Researcher: The target is the YolD-like protein from Marininema: MSKTTYELVFDQRLQIRKPLLHVDYEELSLEEQEQFEWLCQEICAEIPPRIQELEAIYMKSFEVLYFAEDDATFFQLTTEMNELSCLIADLNVLFLHIEGKFIQTSVHA

The starting nanobody, numbered sequentially like the target, is: EVQLVESGGGLVQAGESLRLSCAASGSIASAEIAGWYRQPPGKQREGVAAIANDGRLMYAESVKGRFAISKANAKNTVYLQMNSLRPEDTAVYYCKVLLGGVFYWGQGTQVTVSS

Co-folded model of the target and the binder:
């Protein structure tokens, strides 16, 4: 039984909250729409710092891998870099999705 | 097994540009890293530039803003555009590629920059 019109669900892989609507956006009250949009803006503000953090780890691993010789860590570093690349891509997609779907075109732009 | 052949080296004057090419005998589309090293006369080999599979780049501080690395997967080729060359850029330039967990090296191409 759901008594909420929306919720935030934490994504363990991306380490970010995601909005989930239980009703169509138009079925929210005006107060609910303002609160939901504010939360979506807050989530979108959290994504770029998370991406920057993952990019810093990626670049550190890249530096280590390029200067390493024949080392058993090559496989682990390339796997980690691939995983980080996927996470960063998925965060960018999430940002665009939330911004485009739940944060309507700014009336001030 | 992949063979790497560098080309585009030569003698130029300070301030001029050169474009190095590294042609691979097989596909490098899945290469984890492709890049360039150089060995200046009487000095140890040093990293110059690298490009990761997802397009991220790394440059030695001494070449940032002057050199640009790129990879054309359709041509199995790695490029190094070298602008605003200086006498200290004089070196043998080597292509280096990490593919399938194995590093491959080219034979090197000489770049000489006169003042």
């Amino acid at each position: 039984m759901s008594k909420t019109t929306y919720e935030l669900v934490f994504d363990q892989r991306l380490q970010i909250r995601k909005p989930l609507l239980h009703v169509d956006y138009e079925e929210l009250s005006l107060e609910e729409q303002e609160q939901f949009e504010w939360l979506c803006q807050e989530i979108c503000a959290e994504i770029p710092p998370r991406i920057q953090e993952l990019e810093a780890i990626y670049m550190k691993s890249f530096e280590v891998l390029y200067f390493a010789e024949d080392d058993a860590t090559f496989f682990q570093l390339t796997t980690e870099m691939n995983e980080l690349s996927c996470l960063i891509a998925d965060l960018n997609v999430l940002f665009l999705h939330i911004e485009g779907k739940f944060i309507q075109t700014s009336v001030h732009a | 097994e992949v063979q790497l052949v560098e080309s585009g080296g030569g003698l130029v004057q300070a301030g001029e540009s050169l474009r190095l090419s590294c042609a691979a005998s097989g596909s490098i589309a899945s290469a984890e890293i492709a890049g360039w090293y150089r060995q200046p006369p009487g000095k140890q080999r040093e990293g110059v530039a690298a490009i990761a599979n997802d397009g991220r780049l790394m440059y030695a501080e001494s070449v940032k803003g002057r050199f640009a690395i790129s990879k054309a997967n359709a041509k199995n080729t790695v490029y190094l555009q070298m602008n605003s060359l200086r006498p200290e850029d004089t070196a043998v330039y080597y292509c280096k590629v990490l593919l399938g967990g194995v590093f491959y090296w080219g034979q090197g191409t000489q770049v000489t920059v006169s003042s």

Modeller: All structures and outcomes here are computed rather than measured, so real binding may differ.

Researcher: The first mutant has A52F, L57I and M58I in the binder's CDR2. What do the original residues touch?

Modeller: A52 rests on target F62, L57 grazes target M59 and F62, and M58 lies against both plus E63. The mutant is predicted to bind far worse, with no reliable placement. Phenylalanine at 52 may crowd target F62.

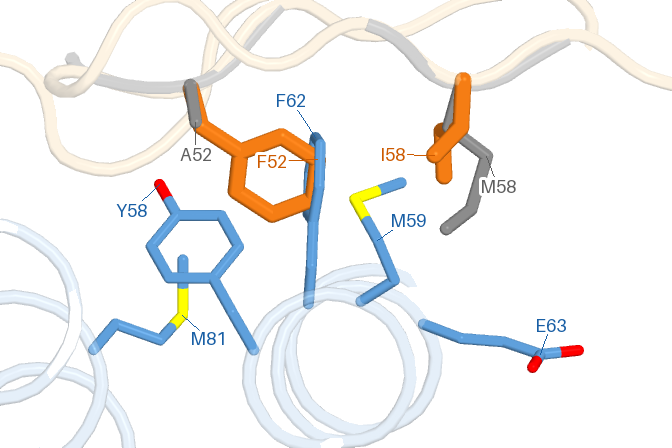
Binder M58I and A52F overlaid on the starting pose near target M59, F62 and E63, with old side chains gray, new ones orange and target residues blue. The close-ups each come from a single predicted structure, whose polar contacts are dashed; a bond that most other predictions lack is treated as absent in the text.

Researcher: What about I33G, G35W and R56W? Binder I33 contacts target F62, L65 and Y66, G35 skims target Y66, and R56 forms a salt bridge with target E55.

Modeller: The modelled interface deteriorates sharply. Losing both a hydrophobic contact and a charge pair could explain it.

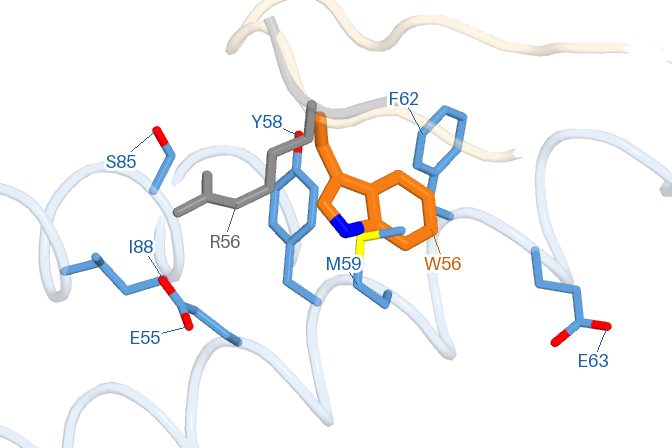
Binder R56W overlaid on the starting pose near target E55, Y58 and M59.

Researcher: And A52S, G101L and F103W? Binder A52 meets target F62, while in CDR3, F103 touches target F74 and G101 hardly reaches it.

Modeller: Predicted affinity increases, making this the current lead. S52 hydrogen-bonds to target Y58, L101 covers target F74, F75 and T78, and W103 spans target L65, Y66 and F74. Elsewhere, binder R45 gains a salt bridge with target E69, though some other contacts disappear. Greater hydrophobic burial and the new hydrogen bond plausibly help, but no swap is isolated.

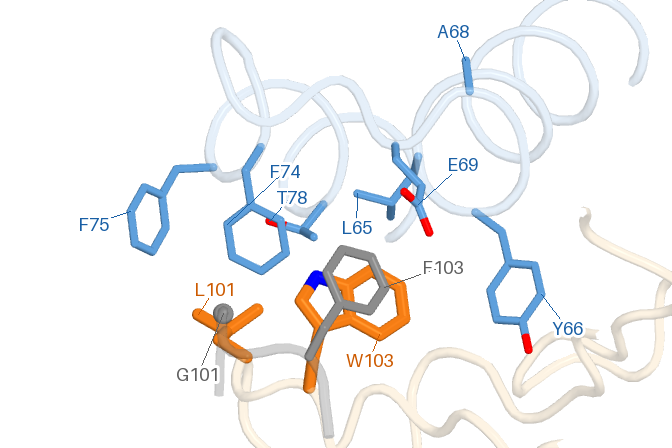
Binder F103W and G101L beside target L65, Y66, F74, F75 and T78.

Researcher: How do I33R, L98V and L101N fare? Binder I33 sits on target F62, L65 and Y66, and both leucines touch target F74.

Modeller: They come out far behind in the prediction, without a credible pose. Arginine and asparagine probably suit these greasy surfaces poorly.

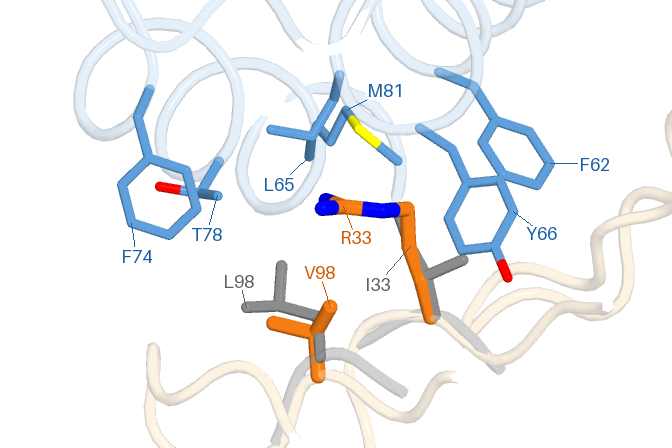
Binder I33R and L98V superimposed on the lead's pose near target F62, Y66 and F74.

Researcher: Take A50L, S52L and R56M. Binder A50 nestles against target F62 and Y66, while S52 and R56 bond to target Y58 and E55, respectively.

Modeller: The modelled interaction gets much weaker. The leucines may overfill the space around target F62, and neither polar bond can be kept.

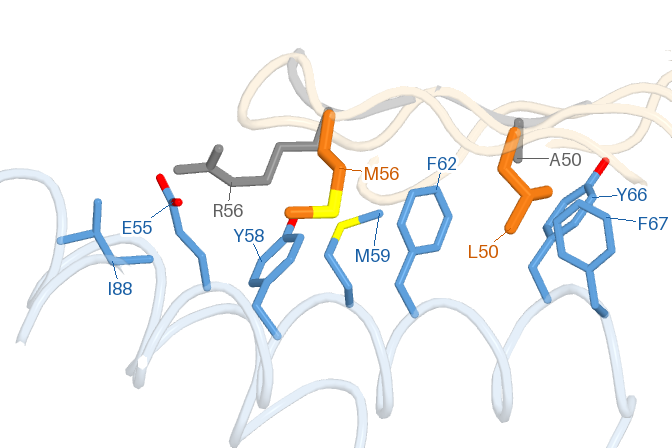
Binder A50L and R56M overlaid on the lead's pose near target E55, F62 and Y66.

Researcher: What happens with R56D and W103F? Binder R56 pairs with target E55, and W103 covers target L65, Y66 and F74.

Modeller: Predicted affinity decreases steeply. Aspartate likely repels target E55, and the smaller ring may bury less surface.

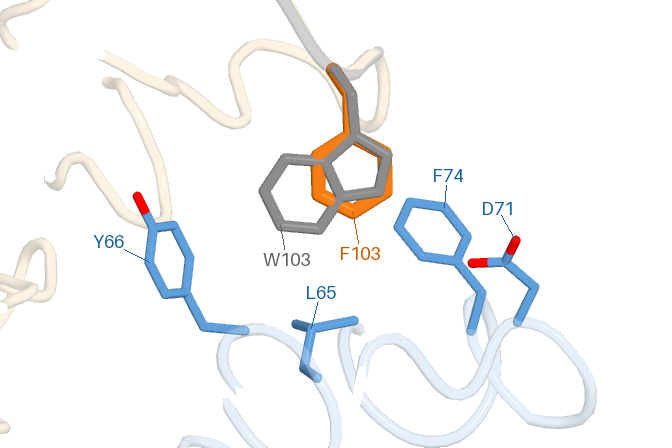
Binder W103F placed on the lead's pose near target L65, Y66 and F74.

Researcher: And S52Y with M58Y? Binder S52 touches target Y58 and F62, and M58 meets target M59, F62, E63 and F67.

Modeller: This mutant is predicted to bind much worse, and no convincing complex emerges. Two added rings may not fit around target F62.

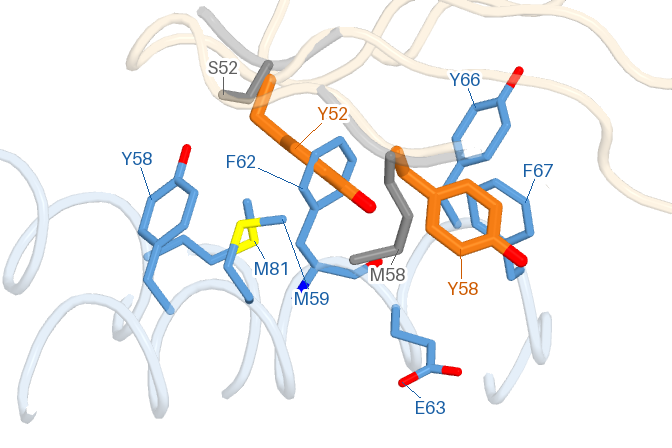
Binder M58Y and S52Y overlaid on the lead's pose near target Y58, F62 and F67.

Researcher: Consider L57V and W103T. Binder L57 only brushes target M59 and F62, whereas W103 lies across target L65, Y66 and F74.

Modeller: The modelled interface deteriorates badly. Threonine is probably too small to cover that hydrophobic patch.

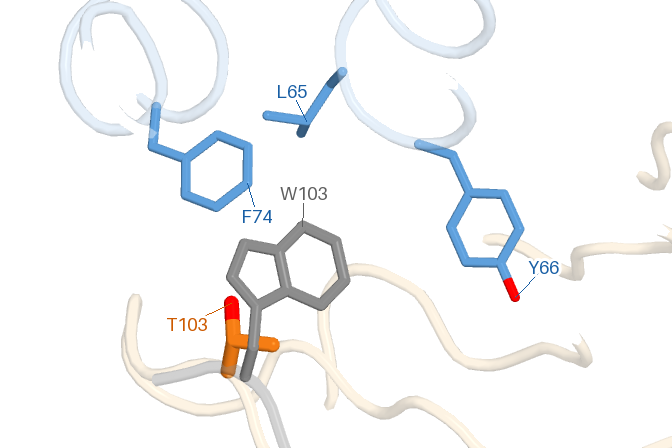
Binder W103T with target L65, Y66 and F74.

Researcher: What of D54N, L101G and W103F? Binder D54 hydrogen-bonds to target S85, and L101 and W103 share the patch around target F74.

Modeller: They fall far behind in the prediction. Reverting CDR3 presumably sacrifices packing, but the starting design docks with those residues, so that alone doesn't explain why this mutant lacks a reliable pose.

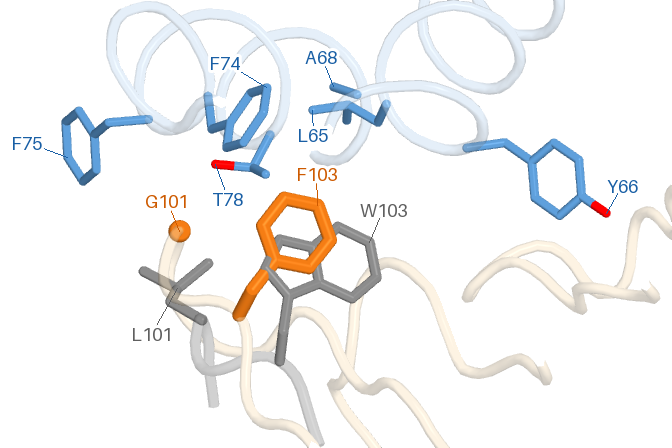
Binder W103F and L101G beside target L65, Y66, F74 and T78.

Researcher: Next come M58I and Y59V. Binder M58 contacts target M59, F62, E63 and F67, while binder Y59 just grazes that F67.

Modeller: The modelled interaction gets stronger, and this becomes the current lead. I58 trades target M59 for Y66, while V59 stays peripheral. Branched isoleucine may fit the aromatic cluster more snugly, though either swap could be responsible.

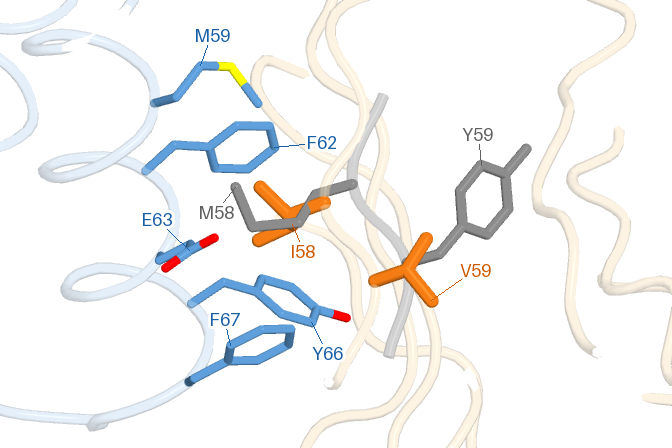
Binder M58I and Y59V among target F62, E63, Y66 and F67.

Researcher: How about G35A, I51L and R56M? Binder G35 makes a backbone hydrogen bond with target Y66, I51 skims target F62, and R56 pairs with target E55.

Modeller: Predicted affinity decreases greatly. Methionine cannot keep the salt bridge, and even a methyl at 35 might crowd target Y66.

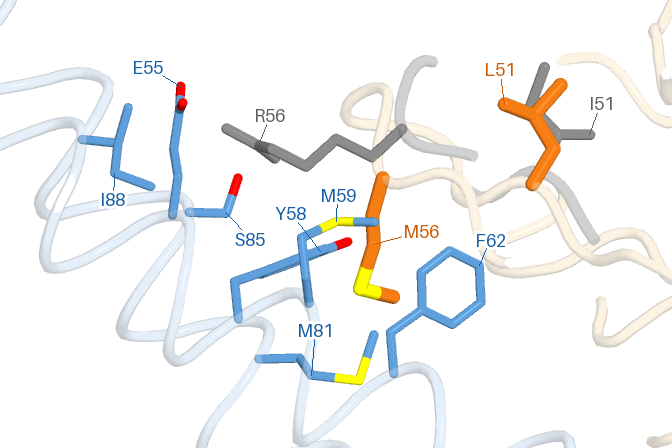
Binder R56M and I51L superimposed on the lead's pose near target E55, Y58 and F62.

Researcher: And A50I with L98M? Binder A50 rests against target F62 and Y66, and L98 against target F74.

Modeller: The mutant comes out far behind in the prediction. It docks differently, with I50 on target W38 and E42 and M98 scarcely reaching target E46. Isoleucine may be too bulky for the original site.

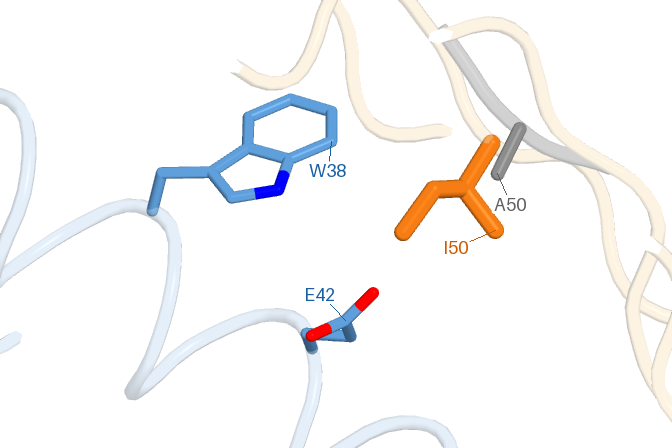
Binder A50I near target W38 and E42, with the earlier binder overlaid on the mutant's pose.

Researcher: What do I58P and L101P do? Binder I58 touches target F62, E63, Y66 and F67, and L101 touches target F74 and T78.

Modeller: The modelled interaction gets far weaker. Proline restricts the backbone and may distort both segments.

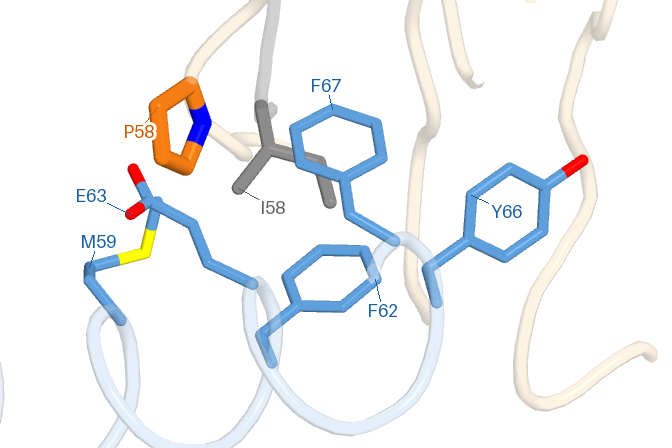
Binder I58P placed on the lead's pose near target F62, Y66 and F67.

Researcher: Then R56Y and L57Q? Binder R56 bridges to target E55 and leans on target Y58 and M59, while L57 makes only glancing contact.

Modeller: The modelled interface improves, so both swaps join the current lead. Y56 hydrogen-bonds to target E55 and lies against target Y58, M59 and F62, while Q57 remains marginal. Tyrosine plausibly preserves a polar link while adding ring packing, though its effect isn't separated from glutamine's.

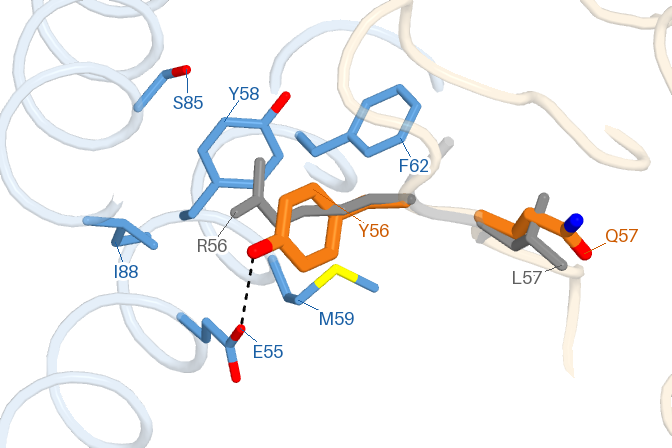
Binder R56Y and L57Q beside target E55, Y58, M59 and F62.

Researcher: What about S52R and I58Q? Binder S52 bonds to target Y58, and I58 sits among target F62, Y66 and F67.

Modeller: Binding is predicted to be much worse. Arginine is probably too long here, and glutamine too polar for those rings.

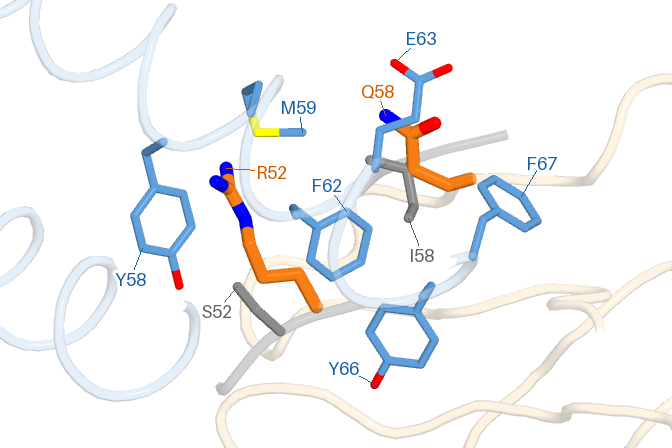
Binder I58Q and S52R with target Y58, F62, Y66 and F67.

Researcher: And A50S, S52L and L98V? Binder A50 and S52 both touch target F62, and L98 touches target F74.

Modeller: Predicted affinity decreases sharply. Leucine cannot keep serine's hydrogen bond to target Y58. Every mutant with a bulky residue at 52 fares poorly, suggesting limited room, although each carries other swaps.

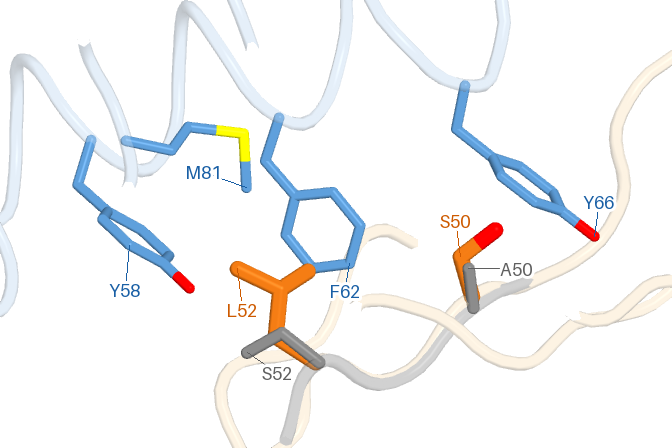
Binder S52L and A50S overlaid on the lead's pose near target Y58, F62 and Y66.

Researcher: How do D54E, I58V and V59F compare? Binder D54 hydrogen-bonds to target Y58 and S85, I58 meets the aromatic cluster, and V59 grazes target F67.

Modeller: Predicted affinity is about unchanged, so the current lead stays. E54 keeps both bonds, V58 keeps isoleucine's partners, and F59 remains peripheral. Backbone hydrogen bonds around target Y66 and F67 shift, but the conservative swaps at 54 and 58 seem tolerated.

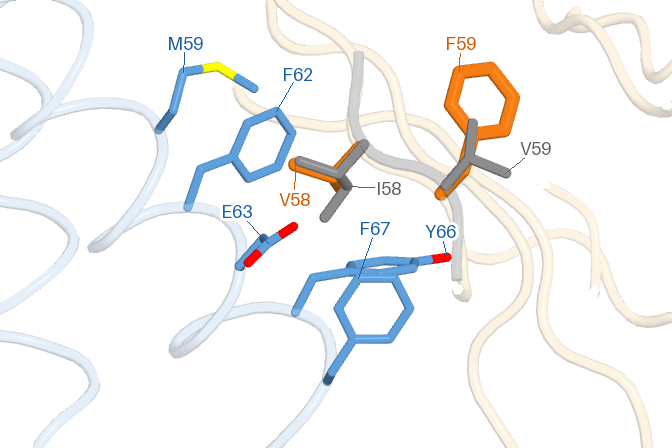
Binder I58V and V59F near target F62, E63, Y66 and F67.

Researcher: Take Y56D and I58M. Binder Y56 engages target E55, Y58, M59 and F62, and I58 contacts target F62, E63, Y66 and F67.

Modeller: The modelled interface deteriorates severely. Earlier leads accommodate methionine at 58, so the likelier cause is aspartate, which removes the ring and puts negative charge near target E55.

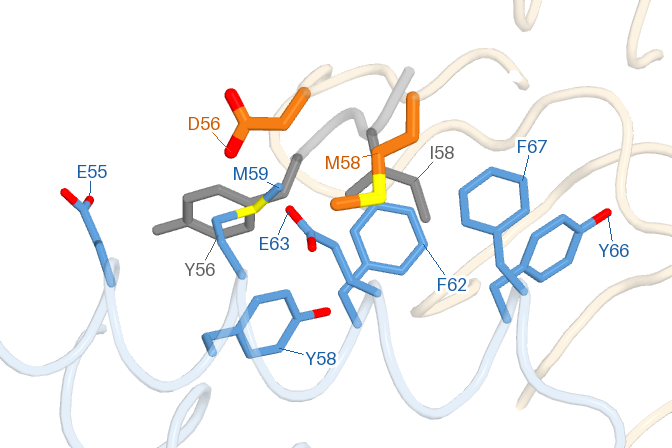
Binder I58M and Y56D beside target E55, Y58, F62 and Y66.

Researcher: Which design is best overall?

Modeller: The one carrying A52S, R56Y, L57Q, M58I, Y59V, G101L and F103W. It has a confidently modelled interface and is predicted to bind far better than the start: EVQLVESGGGLVQAGESLRLSCAASGSIASAEIAGWYRQPPGKQREGVAAISNDGYQIVAESVKGRFAISKANAKNTVYLQMNSLRPEDTAVYYCKVLLGLVWYWGQGTQVTVSS

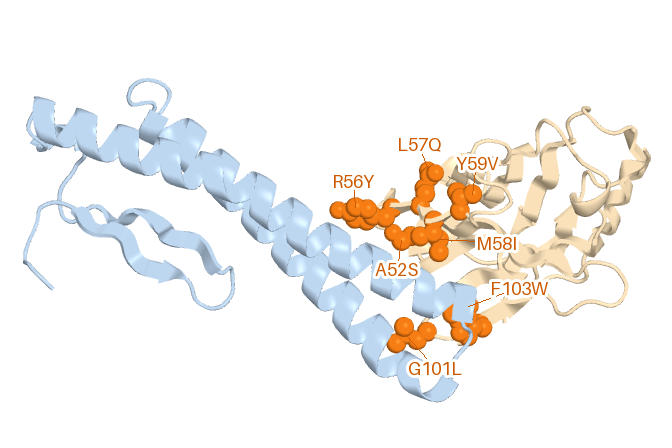
The whole final complex, with the target pale blue, the binder pale orange and side chains changed from the start as orange spheres.

Researcher: What does this target want from a binder?

Modeller: The predictions favor hydrophobic cover for its helical surface. Binder I33, A50 and isoleucine or valine at 58 surround target F62 and Y66, while binder L98, L101 and W103 cover target F74. Binder G35, W36, Y37 and K96 hold target Y66 through hydrogen bonds involving backbone atoms.

Around that core, they favor serine at 52 for target Y58, an acid at 54 for target Y58 and S85, tyrosine or arginine at 56 for target E55, and positive charges at 45 and 96 for target E69. Binder positions 57 and 59 make little contact.

They disfavor bulk at binder 35, 50 and 52, aspartate at 56, and prolines or polar residues at the hydrophobic contacts. Because the swaps come in groups, each single-position preference remains an inference.